# Shaping a nanobody against the phosphocarrier protein HPr

A leucine on a helix of HPr, the small bacterial phosphocarrier protein, lay at the heart of the site covered by the starting nanobody.

Target sequence: MANKTVEITNETGLHTRPGNEFVSLAKTFSSQIEVENQDGKRVKGTSLLKLLSLGIKKGTKVTVYAEGEDAEQAVEQLANLLENLKD

Starting nanobody: DVQLVESGGGLVQAGGSLRLSCAASGFTQNPAILYWGRQAPGKGREWVSGIDVRIGETAYASSVKGRFTISRDNAKNTLYLQMNNLKPEDTALYYCARFLEPPTSINFDSGAHWGQGTQVTVSS

That leucine, Leu49, met the binder's Ile33 in CDR1 and Asp52 and Ala59 in CDR2. Framework Trp47 rested on the target's Leu52 and Ser53, while CDR3 reached its Thr16, Asn20 and Leu48. Numbering is sequential along each chain and follows no antibody scheme.

All structures and outcomes here came from computation, not from experiment. Each variant was compared with its parent, the best design up to that point.

## CDR2 and the far end of CDR3

The first variant combined Glu57→Tyr + Thr58→Ile in CDR2. Glu57 had formed a salt bridge with the target's Lys50, while Thr58 only brushed Leu49 and Lys50. The predicted effect was negative, and no reliable pose emerged. Losing the charge pair was a plausible cause, although neither swap was tested alone.

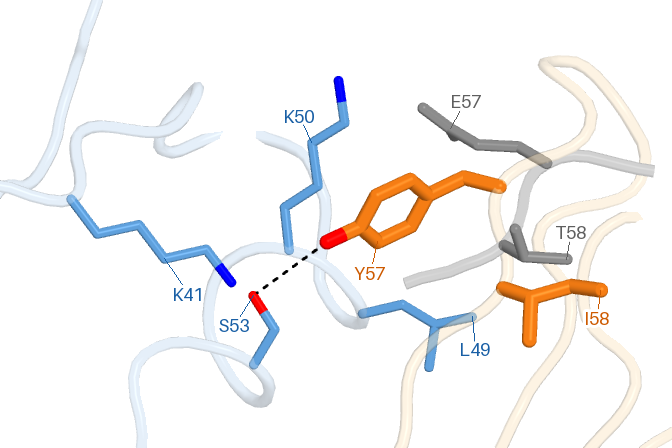
Glu57→Tyr + Thr58→Ile near the target's Lys41, Leu49, Lys50 and Ser53, with old side chains gray, new ones orange and target residues blue. Only one of the repeated predictions is pictured each time, with dashes for its possible hydrogen bonds; some don't hold up in repeat predictions, and the text doesn't count them.

Ala112→Asp changed a CDR3 residue with no lasting hold on HPr. The variant ranked better and became the parent. Asp112 formed a hydrogen bond to the target's Thr16, which alanine's methyl group cannot do, and this probably accounted for the gain.

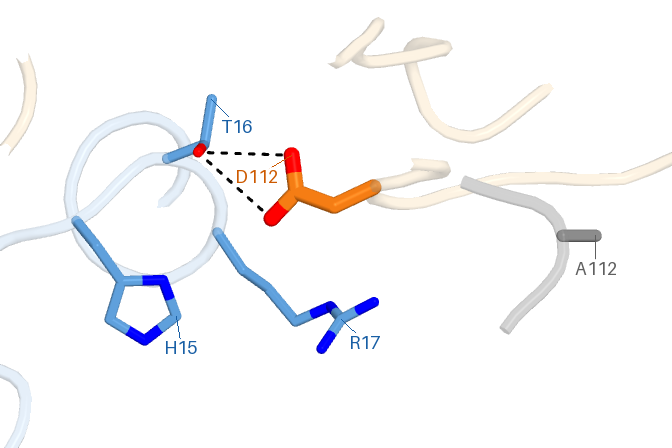
Ala112→Asp beside the target's His15, Thr16 and Arg17.

Next came Ile51→His + Ala59→Trp + Asp112→Thr. In CDR2, Ile51 had grazed the target's Leu49 and Ala59 had packed against it, while Asp112 bonded to Thr16. Predicted binding was far weaker, with no dependable pose. Tryptophan may have crowded Leu49, or the hydrogen bond may have been lost.

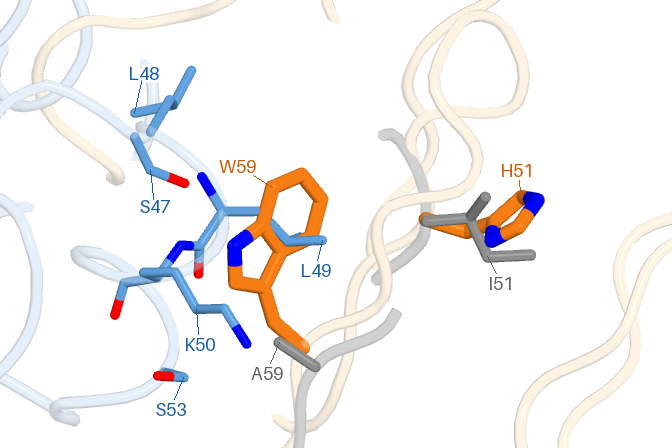
Ala59→Trp + Ile51→His overlaid near the target's Leu48, Leu49 and Lys50.

Thr58→Asp + Asp112→Ala altered a residue skimming the target's Leu49 and Lys50, along with the partner of its Thr16. This variant ranked worse. Asp58 remained marginal, and Ala112 made no stable contact. Since the second swap undid the earlier gain, the missing hydrogen bond was the likeliest explanation.

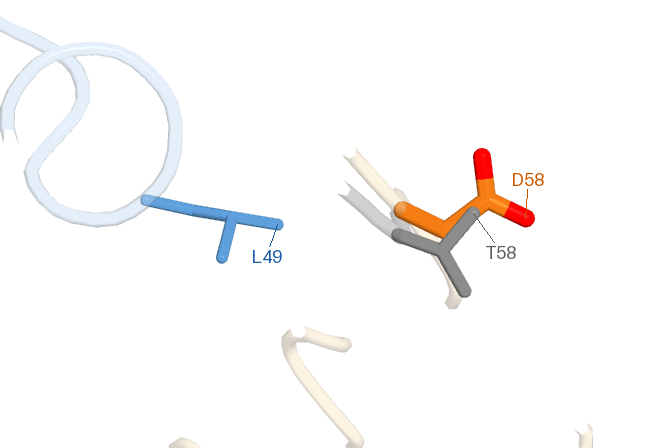
Thr58→Asp next to the target's Leu49.

## Around the target's Leu48 and Arg17

Phe99→Met replaced the CDR3 ring that lay against the target's Thr16, Asn20 and Leu48. The swap was predicted to be damaging, and the binder could not be placed with confidence. Methionine is also hydrophobic, so the broad, rigid shape of the ring seemed to matter.

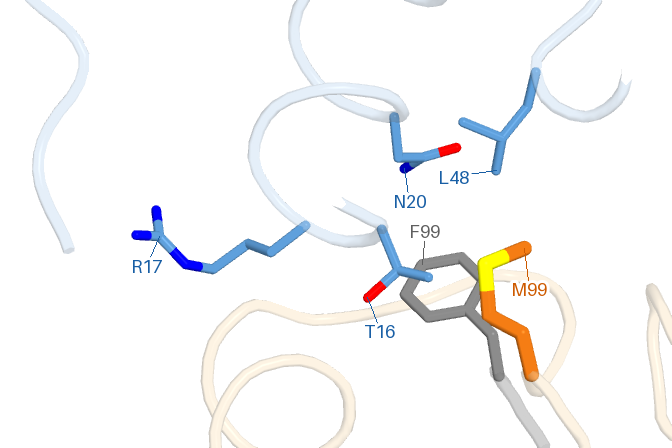
Phe99→Met among the target's Thr16, Arg17, Asn20 and Leu48.

Ile33→Phe enlarged the CDR1 side chain that touched the target's Leu48 and Leu49. The variant was predicted to bind much more weakly, and its pose was uncertain. The space by these leucines probably suited a compact aliphatic group better than a ring.

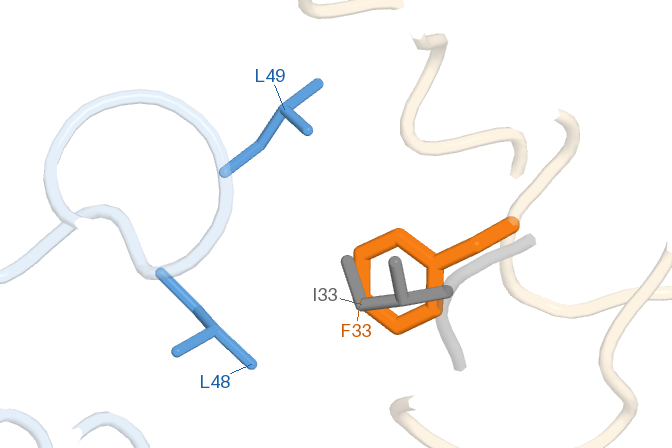
Ile33→Phe facing the target's Leu48 and Leu49.

Phe108→Leu + Gly111→Tyr both fell in CDR3. Phe108, initially against the target's Thr16, had no persistent contact in this parent, and Gly111 just reached Arg17. The predicted effect was positive, and both swaps were carried forward. Neither new residue touched HPr consistently at this stage, so contacts did not explain the gain.

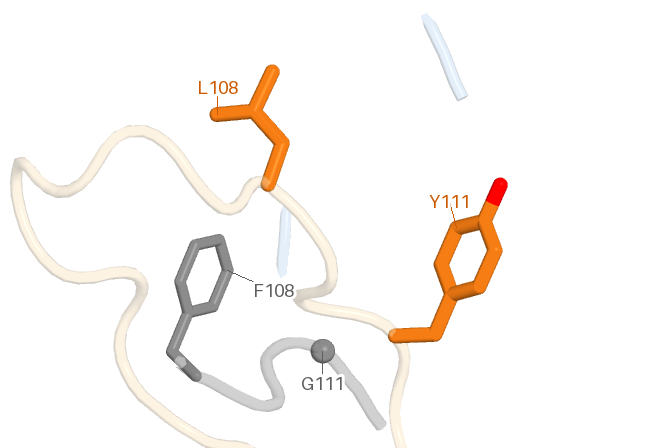
Phe108→Leu + Gly111→Tyr, with no target residue near enough to be drawn.

## The leucine patch and its neighbours

Ile51→Met exchanged a CDR2 residue at the fringe of the target's Leu49. It was predicted to be tolerated, ranking about level with the parent, which was retained. Met51 touched Leu49 just as lightly, suggesting that this position contributed little directly.

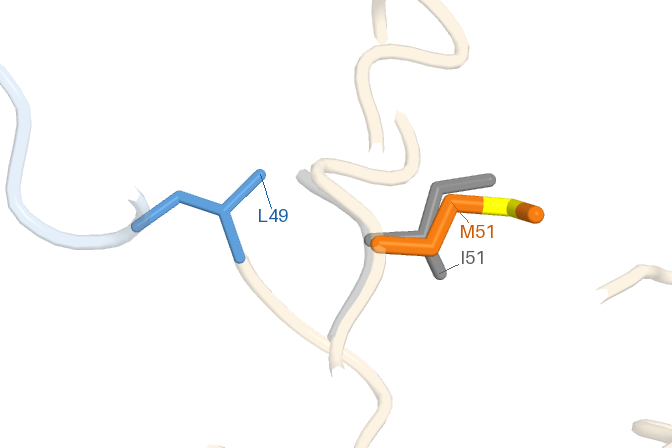
Ile51→Met near the target's Leu49.

Ile33→Arg + Gly50→Arg + Asp112→Asn involved all three loops. Ile33 had rested on the target's Leu48 and Leu49, Gly50 had grazed Leu49, and Asp112 had bonded to Thr16. The variant ranked far worse and gave no trustworthy pose. Long, charged arginines probably fitted poorly against the leucines, though no single swap could be blamed.

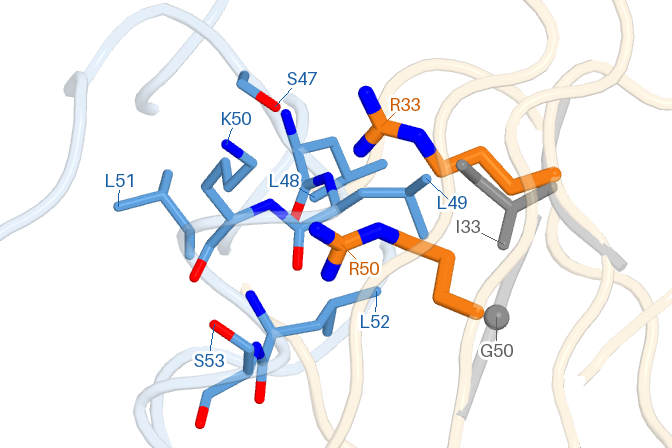
Ile33→Arg + Gly50→Arg overlaid on the target's stretch from Ser47 to Ser53.

Phe99→Arg altered the ring that now contacted the target's Arg17 as well as Thr16, Asn20 and Leu48. The predicted effect was strongly negative, and the complex had no reliable arrangement. Beyond the loss of aromatic packing, a positive charge near Arg17 may have caused repulsion.

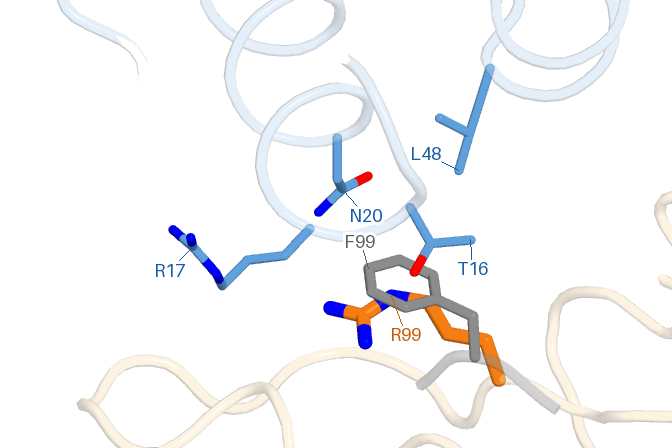
Phe99→Arg with the target's Thr16, Arg17, Asn20 and Leu48.

In Ile33→Leu + Glu57→Phe + Ala59→Tyr, each original residue had touched the target's Leu49; Ile33 also met Leu48, and Glu57 paired with Lys50. Predicted binding was much weaker, and the pose was unresolved. Aromatic bulk around Leu49, a lost salt bridge and altered branching at position 33 could each have contributed.

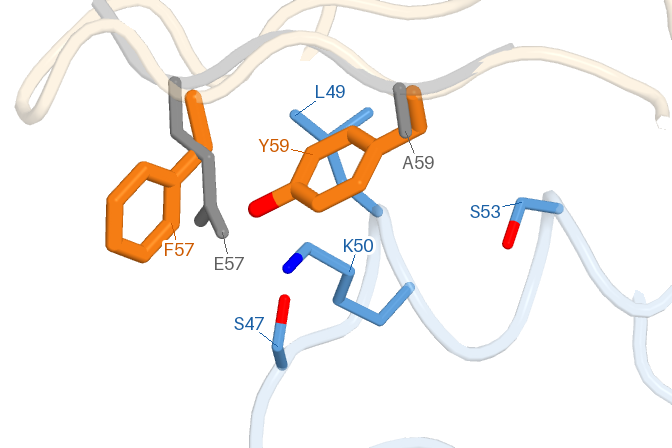
Ala59→Tyr + Glu57→Phe overlaid near the target's Ser47, Leu49, Lys50 and Ser53.

Ala59→Phe changed only the small CDR2 residue lying against the target's Leu49. It was predicted to be highly damaging, leaving no convincing pose. There appeared to be little room here, which also fitted the variants containing tryptophan or tyrosine at this position.

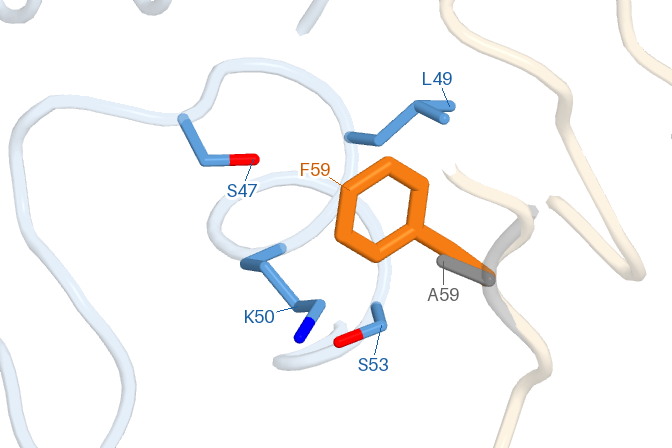
Ala59→Phe overlaid beside the target's Ser47, Leu49, Lys50 and Ser53.

## CDR1 and CDR3 near the target's Asn20

Phe99→Thr put a short, polar side chain in place of the ring spanning the target's Thr16, Arg17, Asn20 and Leu48. The variant ranked worse. Thr99 reached only Thr16; elsewhere, the binder's Pro102 gained contact with Asn20 and its Tyr35 lost contact with Thr16. Threonine was probably too small to bridge the two helices.

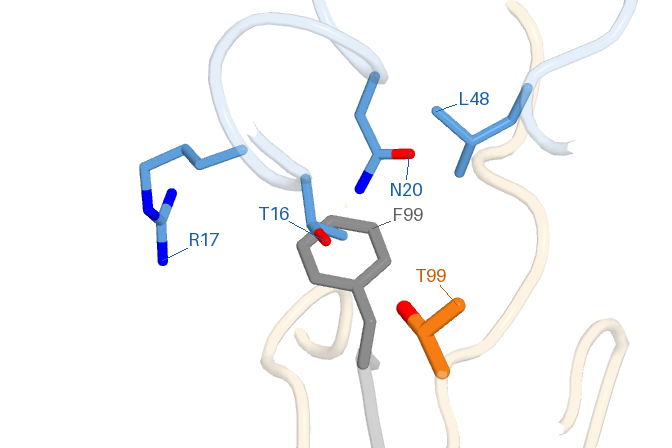
Phe99→Thr opposite the target's Thr16, Arg17, Asn20 and Leu48.

Ala32→Lys lengthened a CDR1 residue that had no regular partner on HPr. The variant was predicted to bind more tightly and became the parent. Lys32 lay against the target's Leu48, perhaps using the hydrocarbon part of its long side chain to reach a surface that alanine could not.

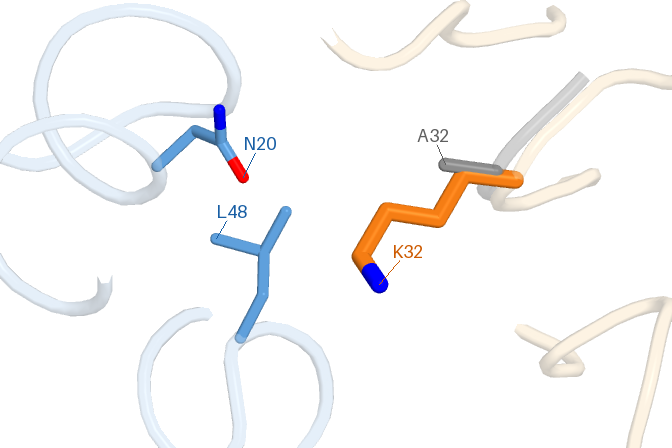
Ala32→Lys near the target's Asn20 and Leu48.

Ile33→Lys + Phe99→Gln + Glu101→His followed. Ile33 had contacted the target's Leu48 and Leu49, Phe99 had covered Thr16, Arg17, Asn20 and Leu48, and Glu101 in CDR3 had brushed Asn20. The variant ranked far worse, without a dependable pose. Polar replacements for two central hydrophobic residues were the likely cause, though their effects could not be separated.

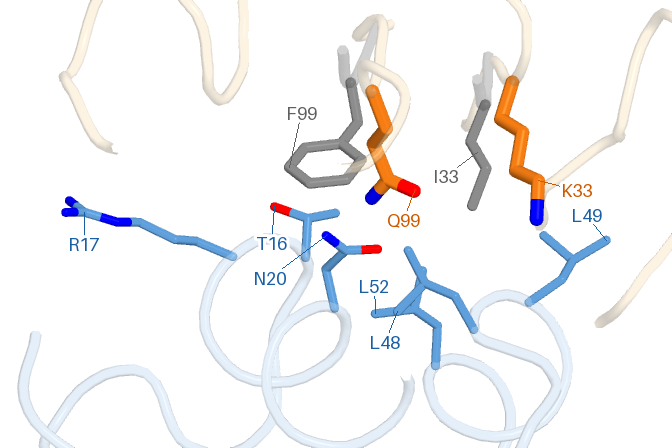
Phe99→Gln + Ile33→Lys overlaid near the target's Thr16, Arg17, Asn20, Leu48 and Leu49.

Glu101→Val + Thr104→Ile + Ser110→Gln lay within CDR3. Glu101 had lightly touched the target's Asn20, and the others had no sustained contact. The combination was predicted to be advantageous and was kept. Val101 still only grazed Asn20, Ile104 and Gln110 found no steady partner, and the binder's Lys32 lost its contact with Leu48. The contacts left this gain unexplained.

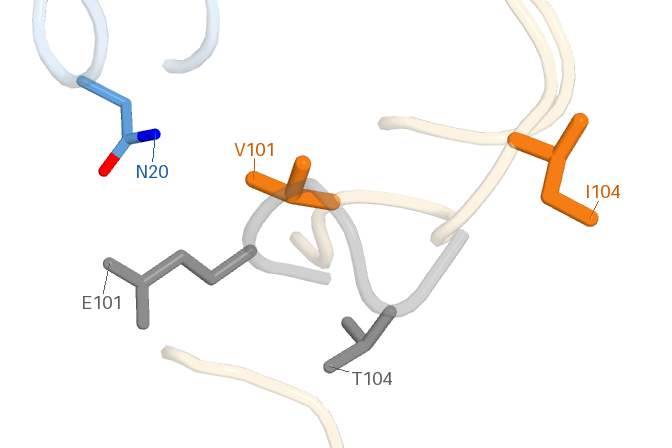
Glu101→Val + Thr104→Ile with the target's Asn20.

## The whole interface

That last variant was the best overall, ranking far better than the start with a confidently predicted interface. It carried Ala32→Lys + Glu101→Val + Thr104→Ile + Phe108→Leu + Ser110→Gln + Gly111→Tyr + Ala112→Asp.

Final nanobody: DVQLVESGGGLVQAGGSLRLSCAASGFTQNPKILYWGRQAPGKGREWVSGIDVRIGETAYASSVKGRFTISRDNAKNTLYLQMNNLKPEDTALYYCARFLVPPISINLDQYDHWGQGTQVTVSS

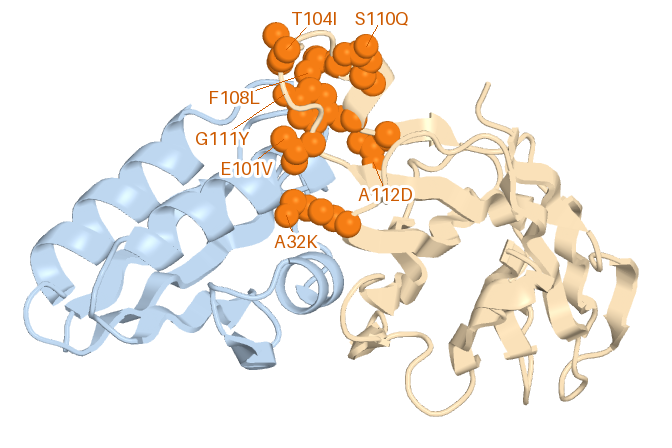
The final complex, with HPr pale blue, the nanobody pale orange and side chains that differ from the start as orange spheres.

In this model, the binder's Lys32 lay against the target's Asn20, Tyr35 against Thr16, and both Leu108 and Tyr111 against Arg17. In the framework, Trp47 covered the target's Leu49, Leu52 and Ser53, while Ser62 and the backbone of Tyr60 formed hydrogen bonds to Lys41.

The predictions favored a closely fitted hydrophobic centre: branched Ile33 and small Ala59 against the target's Leu49, with aromatic Phe99 reaching from Thr16 to Leu48. At the rim they favored Asp112 as a hydrogen-bond partner for the target's Thr16, a long lysine at binder position 32 and, less certainly, acidic Glu57 opposite Lys50. They disfavored aromatic bulk at binder positions 33 and 59, every tested replacement of Phe99, and combinations that put a positive charge at position 33 or removed the salt bridge.